# Side-chain replacements in a nanobody designed against the bacterial toxin HicA

Target, toxin HicA: MPYKANEILAKLLRAGFIIRRQSGSHIVLRHEDGRQTYVAMHTKDVPTGTFNSILKQAKLTREEFDEL

Starting nanobody, numbered sequentially: QVQLVESGGGVVQPGRSLRLSCAASGSISNAISIGWYRQAPGKQRELVASILIGINIINYADSVKGRFTISRDNSKNTMYLQMNSLKPEDTAVYYCYAVLKSKETGGWTDAEYYWGQGTQVTVSS

In silico complex, binder last:
């Protein structure tokens, strides 16, 4: 099942990421340990490739992310 | 710049309710995000509830879903946390926060975080 952008954002916030910058619906998130990722806040499901990039930048495994 | 001041904390018995307030010294209607964190003794600070204002998304920690409700009153520059069905594990210092827009560069807006001083909530029999 794909995640929606708002679900991804909520989980990243629970993982300790904070909002650093915003441009319209595009949000940059940063963790105090230096990790950074971004999420485009649309109502559509996030494509798999985009989701994988978000996780890679956040240095989270899918298993870790699912449990957030 | 904004100053945030929490109020409404206290000591209550399990099953009771409290309403926390967070008054801002200036407007938070254009904030990127507002919300509440809590920190219990010996534990890491955790997100309790947040509102992403521009996209109107509300996020709750799993442990408080169905029991806590975040809200705001823009006319009073105040946010609230209604805490129902309180449990001993909700005992913590509760901090409000606001993420305000700051510098804009190339169509991007930087975020600036502001924190309250915290208010103690103790749930014990």
């Amino acid at each position: 099942m794909p995640y929606k952008a708002n679900e991804i954002l909520a989980k990243l916030l629970r993982a300790g990421f904070i909002i650093r910058r915003q441009s319209g619906s595009h949000i940059v998130l940063r963790h105090e340990d230096g990790r950074q990722t971004y999420v485009a806040m649309h109502t559509k499901d996030v494509p798999t490739g985009t989701f994988n990039s978000i996780l890679k930048q956040a240095k989270l495994t899918r298993e870790e992310f699912d449990e957030l | 710049q904004v100053q945030l001041v929490e109020s409404g904390g206290g000591v209550v018995q399990p099953g009771r309710s409290l309403r926390l307030s967070c008054a801002a010294s200036g407007s938070i209607s254009n904030a990127i995000s507002i919300g509440w964190y809590r920190q219990a003794p010996g534990k890491q600070r955790e997100l309790v509830a947040s509102i992403l204002i521009g996209i109107n998304i509300i996020n709750y920690a799993d442990s408080v879903k169905g029991r806590f409700t975040i809200s705001r009153d823009n006319s009073k520059n105040t946010m609230y946390l209604q805490m129902n069905s309180l449990k001993p594990e909700d005992t913590a210092v509760y901090y409000c926060y606001a993420v305000l827009k700051s510098k804009e560069t190339g169509g991007w807006t930087d975020a600036e975080y502001y924190w309250g001083q915290g208010t103690q909530v103790t749930v014990s029999s």

All structures and changes in binding described here were computed predictions, not measurements.

## 1. N59W + W108H

In the nanobody's CDR2, Asn59 packed against the target's helical Ala10 and hydrogen-bonded to its backbone and to Arg14. In CDR3, Trp108 lay across target Arg21, Gln22, Ser23, His26 and Val28. The design ranked worse than the start and had no reliable pose. Tryptophan may have crowded the helix, or histidine may have covered too little of the strand surface.

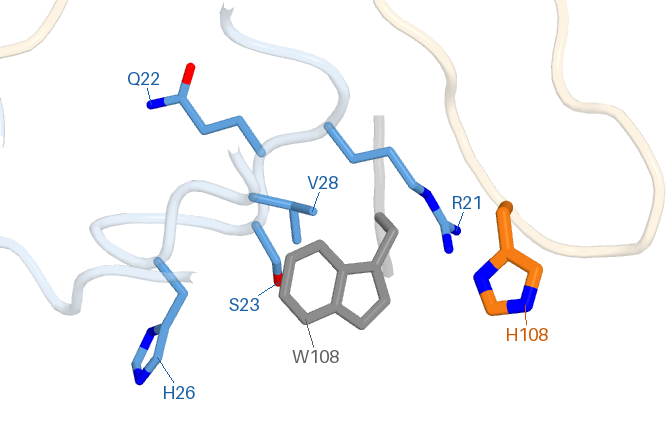
W108H laid onto the earlier pose beside target Arg21, Gln22, Ser23, His26 and Val28, with the old side chain gray, the new one orange and target residues blue. Here and below, any dashes link polar atoms that lie close in one sampled model; the text goes by what most predictions agree on, which may be fewer bonds.

## 2. I57Y + G107A

Ile57 of CDR2 rested on the target's Asn6, while Gly107 of CDR3 made a backbone hydrogen bond to Ser23. The ranking was about level with the start, which was retained. Both contacts survived, although the binder's Trp108 lost its packing on His26. The larger tyrosine found no additional partner, and a backbone bond can often accommodate an added methyl group.

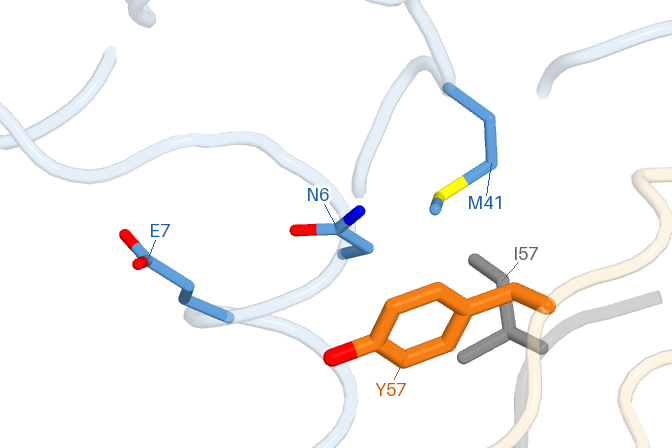
I57Y with target Asn6, Glu7 and Met41.

## 3. N59Y + D110Y

Tyrosines replaced Asn59, the binder's partner for target Ala10 and Arg14, and CDR3 Asp110, which formed a salt bridge with Arg21. This design ranked below the start, and no dependable pose emerged. Tyrosine lacks both the compact amide and the negative charge, so either polar anchor could have been the costly loss.

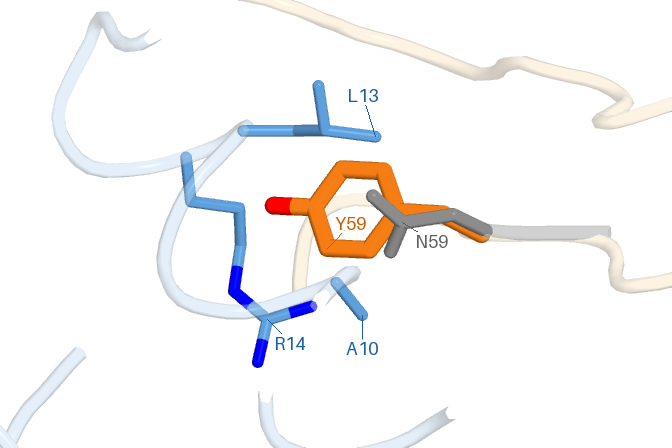
N59Y laid onto the earlier pose, with target Ala10, Leu13 and Arg14.

## 4. E112D + Y113D

Near the end of CDR3, Glu112 had no steady target contact, whereas Tyr113 packed on the target's Ile18 and hydrogen-bonded to the Ile19 backbone. The ranking was essentially unchanged, and the start remained the best design so far.

Asp113 formed a salt bridge with Arg20, which Asp112 only grazed. The binder's Leu47, Leu52 and Trp115 gained packing on target Arg14, Leu13 and Ile18, respectively, while its Ala111 lost Ile19. These gains may simply have balanced the losses.

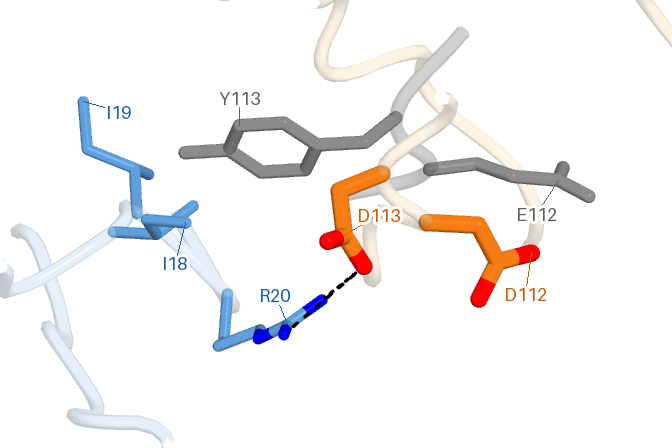
Y113D and E112D with target Ile18, Ile19 and Arg20.

## 5. S33D + Y113D

Ser33 of CDR1 only brushed the target's Ile19; its replacement accompanied another exchange of Tyr113, the contact for Ile18 and Ile19. The result ranked worse and could not be placed with confidence. Because Asp113 had been tolerated alongside Asp112, suspicion fell on Asp33, whose charge would be poorly solvated beside isoleucine.

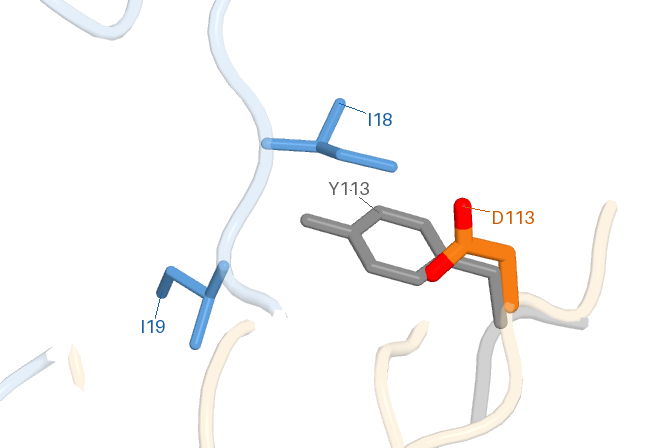
Y113D laid onto the earlier pose, with target Ile18 and Ile19.

## 6. I32Y + A111E

The binder's Ile32, in CDR1, packed on target Ile19. Ala111 of CDR3 touched Ile19 and Arg20 and paired with the Arg20 backbone. Ranking worse than the start, the design had no trustworthy pose. A long, charged glutamate might have disturbed this close backbone pairing, although the tyrosine could also have contributed.

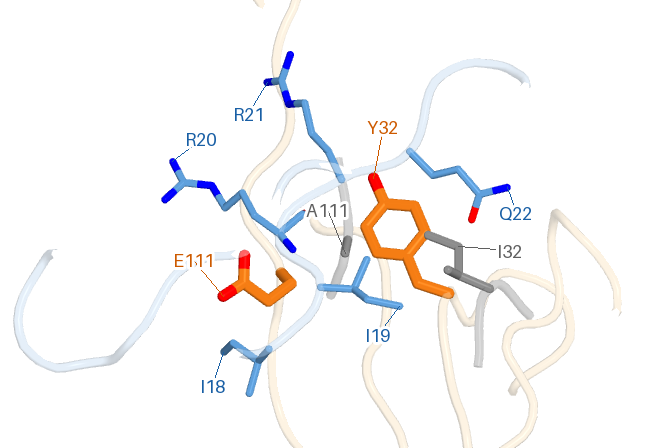
A111E and I32Y with target residues Ile18 through Gln22.

## 7. I57Q + T109K

Ile57 had packed on the target's Asn6, and Thr109 of CDR3 shared a backbone hydrogen bond with Gln22. The pair ranked worse, with the binder's position left uncertain. Lysine might have been repelled by the arginine-rich strand or supported an extended backbone less well than threonine; glutamine also made position 57 more polar.

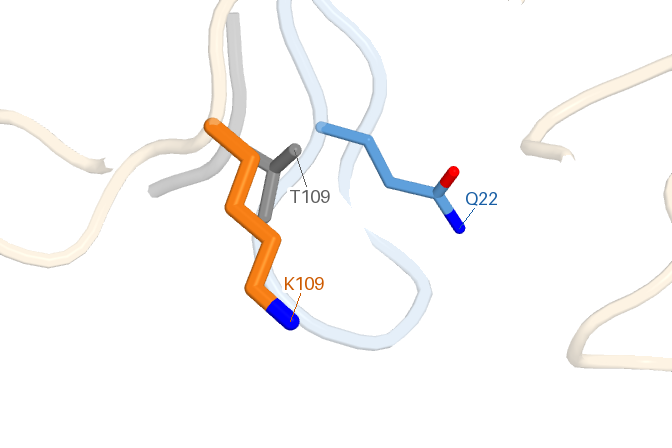
T109K with target Gln22.

## 8. I55Y + I57L

Two CDR2 isoleucines were replaced: Ile55, which packed on the target's loop residue Met41, and Ile57, which touched Asn6. The design ranked better and became the best design so far.

Tyr55 kept Met41, reached Ile27 and hydrogen-bonded to Gln22. Leu57 still met Asn6, and the binder's Leu52 gained packing on Leu13. The broader CDR2 contact plausibly helped, although neither replacement was tested alone.

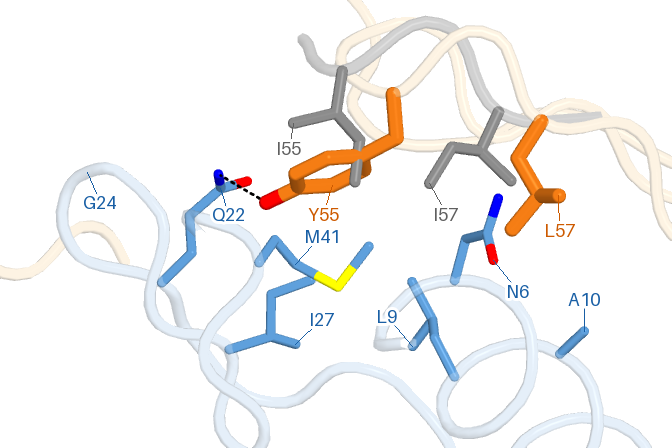
I55Y and I57L with target Asn6, Leu9, Ala10, Gln22, Gly24, Ile27 and Met41.

## 9. S33V + Y55I

Ser33, at the edge of target Ile19, became valine, and Tyr55, which engaged Gln22, Ile27 and Met41, reverted to isoleucine. This ranked worse than design 8, which was kept. Val33 still scarcely reached Ile19, and Ile55 made only glancing contact with Asn6, Leu9 and Met41. Losing the tyrosine's contacts without compensation was a possible cause, though Val33 could not be excluded.

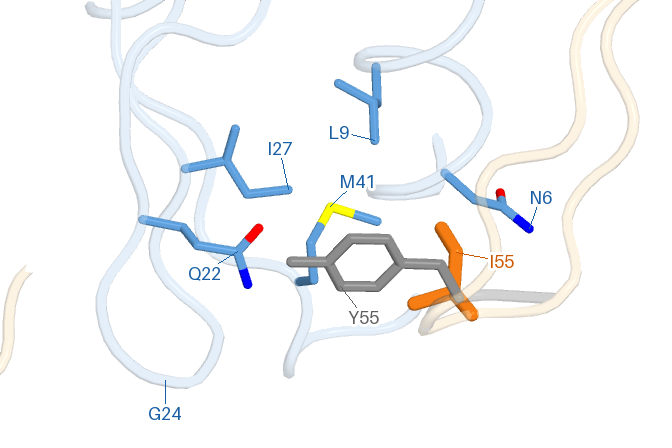
Y55I with target Asn6, Leu9, Gln22, Gly24, Ile27 and Met41.

## 10. Y55W + G107D

Tyr55, with its contacts to target Gln22, Ile27 and Met41, was enlarged, and Gly107, backbone-bonded to Ser23, acquired a charge. The ranking held roughly steady, so neither replacement was adopted.

Trp55 packed on Ser25, Ile27 and Met41 without the Gln22 bond, and Asp107 preserved the Ser23 bond. The binder's Tyr113 gained packing on Ile19, and its Lys65 moved away from the like charge of Arg14. However, Leu52 lost Leu13 and Asn59 lost its bond to Ala10, perhaps cancelling any benefit.

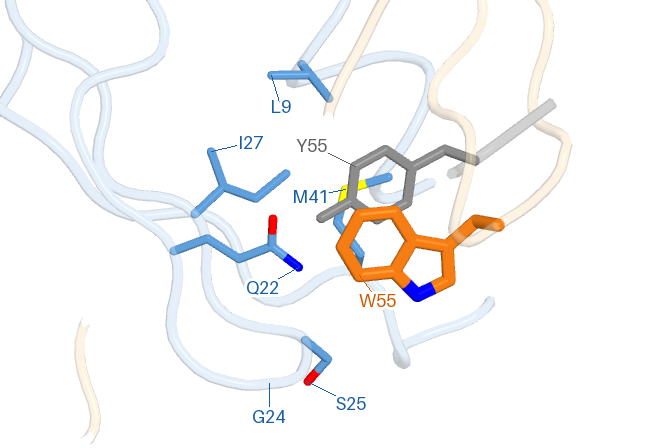
Y55W with target Leu9, Gln22, Gly24, Ser25, Ile27 and Met41.

## 11. L52T

Leu52 of CDR2 packed against Leu9 and Leu13 on the target's helix. With this single replacement the design ranked better than design 8, and Thr52 was carried forward.

The threonine only skimmed Leu9, Leu13 and Ile19, and the binder's Tyr55 lost its hydrogen bond to Gln22. The contacts therefore did not explain the gain. A smaller, β-branched residue may have suited the local backbone or relieved crowding.

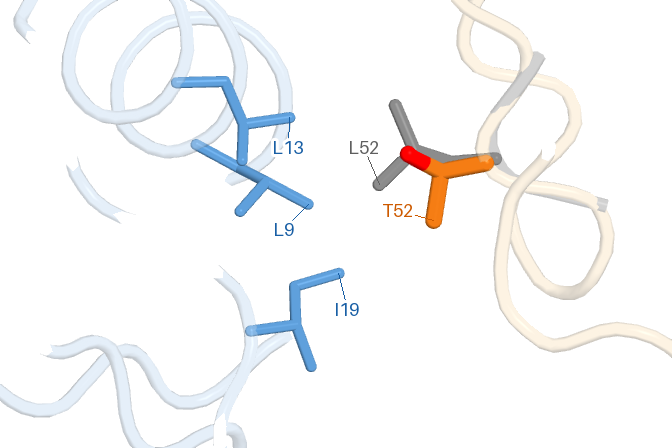
L52T with target Leu9, Leu13 and Ile19.

## 12. G107D + D110F

Gly107 supplied the backbone bond to target Ser23, and Asp110 the salt bridge to Arg21. Replacing both gave a worse ranking than design 11. Asp107 kept its bond, but Phe110 merely packed on Arg21, and the binder's Ile32 lost a contact with Gln22. Since Asp107 had been tolerated in design 10, losing the acid at position 110 was the likelier cause.

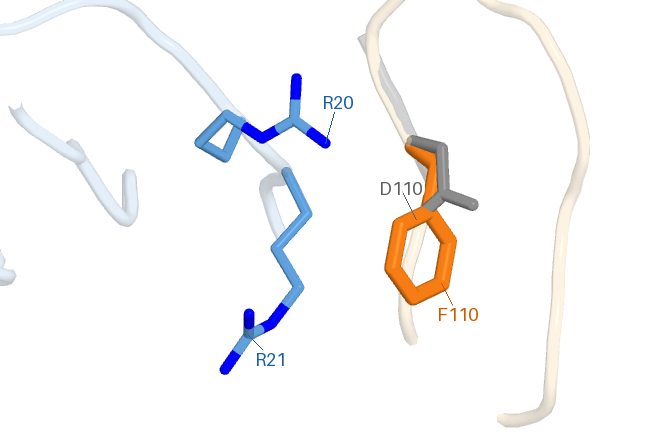
D110F with target Arg20 and Arg21.

## 13. E112L + Y113E

Glu112 lacked a steady partner, while Tyr113 lay on target Ile18 and bonded to the Ile19 backbone. The new design ranked better and displaced design 11.

Leu112 likewise made no steady contact, and Glu113 retained only the Ile18 packing. In the framework, Arg45 gained a salt bridge with the target's Glu32, and Trp115 packed on Ile18. The binder's Leu57 and Ala111 lost packing on Asn6 and Ile19, respectively. A shift that recruited the framework may have helped, but neither replacement could be credited separately.

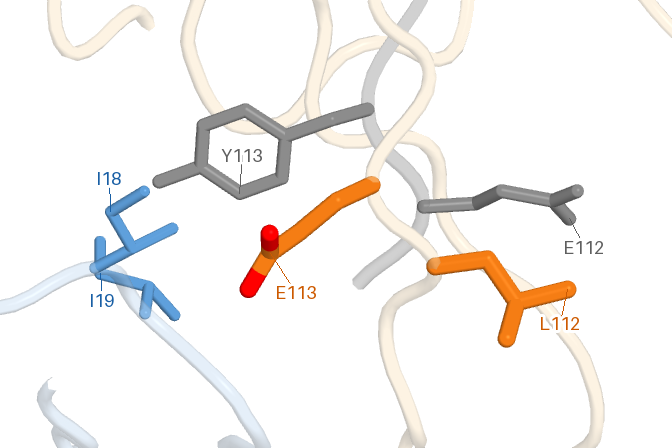
Y113E and E112L with target Ile18 and Ile19.

## 14. T109H

Thr109 met the target through its backbone hydrogen bond with Gln22. Histidine here ranked worse, leaving design 13 in place. The bond persisted, and the binder's Tyr55 even gained hydrogen bonds to Gln22 and the Gly24 backbone, so the contacts offered no explanation. Threonine's preference for extended conformations may have mattered, consistent with the lysine in design 7.

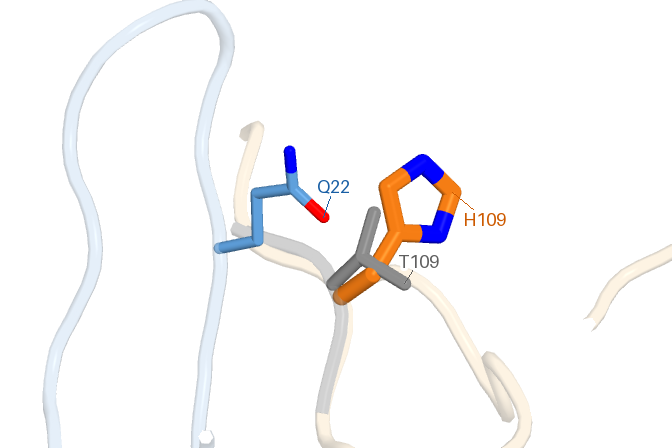
T109H with target Gln22.

## 15. I32F + Y55V

The binder's Ile32 by then packed on target Ile19 and Gln22, and Tyr55 on Ile27 and Met41. The combination ranked better than design 13, and both replacements were kept.

Phe32 held the same partners, Val55 touched only Met41, and Val99 of CDR3 gained packing on Ile19. Closer hydrophobic enclosure of Ile19 may have been responsible, although the two effects were not separated. In this setting, a ring at position 55 was dispensable.

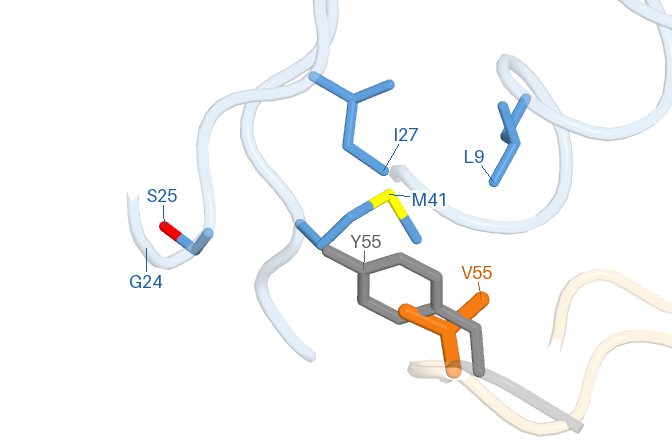
Y55V with target Leu9, Gly24, Ser25, Ile27 and Met41.

## 16. F32W + G107L

Phe32, lying on target Ile19 and Gln22, was enlarged together with Gly107, the backbone partner of Ser23. The design ranked far worse than design 15. Trp32 added Arg21 to its contacts and Leu107 kept the Ser23 bond, so no lost contact accounted for the drop. Tryptophan may have overfilled its space, or leucine may have strained a loop that had accepted smaller alanine and aspartate.

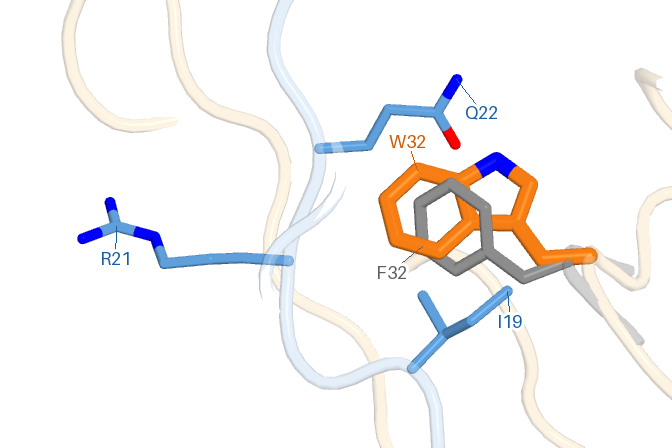
F32W with target Ile19, Arg21 and Gln22.

## What the predictions favored against HicA

Design 15 was the best overall, ranking far better than the start with a confidently predicted interface. It carried I32F + L52T + I55V + I57L + E112L + Y113E.

Final sequence: QVQLVESGGGVVQPGRSLRLSCAASGSISNAFSIGWYRQAPGKQRELVASITIGVNLINYADSVKGRFTISRDNSKNTMYLQMNSLKPEDTAVYYCYAVLKSKETGGWTDALEYWGQGTQVTVSS

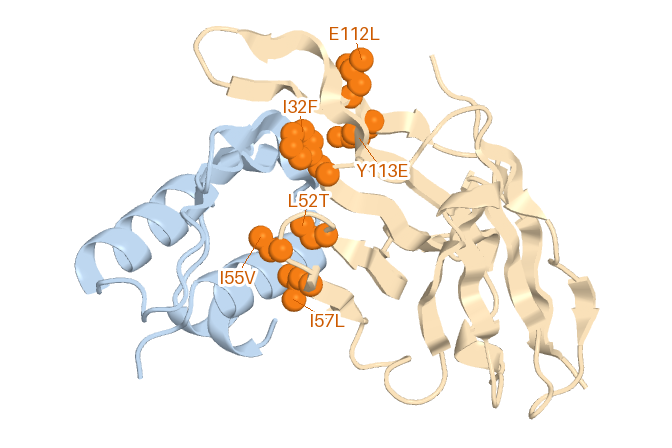
The final complex, with the target pale blue, the binder pale orange and side chains that differ from the start as orange spheres.

The predictions favored a CDR3 running along the target's strand, with the backbones of Gly107, Thr109 and Ala111 bonded to Ser23, Gln22 and Arg20, and the broad ring of Trp108 covering Arg21 through Ser23, His26 and Val28. Threonine was preferred to histidine at 109. Aspartate appeared preferable to aromatics at 110, although its salt bridge was not among the final contacts.

The target's Ile18 and Ile19 suited largely hydrophobic cover from the binder's Phe32, Val99 and Trp115, with Glu113 also against Ile18. Along the target's helix, compact, polar Asn59 bonded to Ala10 and Arg14, flanked by Leu57 on Leu9 and Ala10 and by Leu47 on Leu13 and Arg14. Threonine outranked leucine at 52, valine at 55 sufficed for target Met41, and framework Arg45 complemented target Glu32.

The changes to avoid, mostly inferred from paired replacements, were aromatics at binder position 59, a smaller ring at 108, acids at 33 or 111, lysine or histidine at 109, and extra bulk at 32 and 107 together.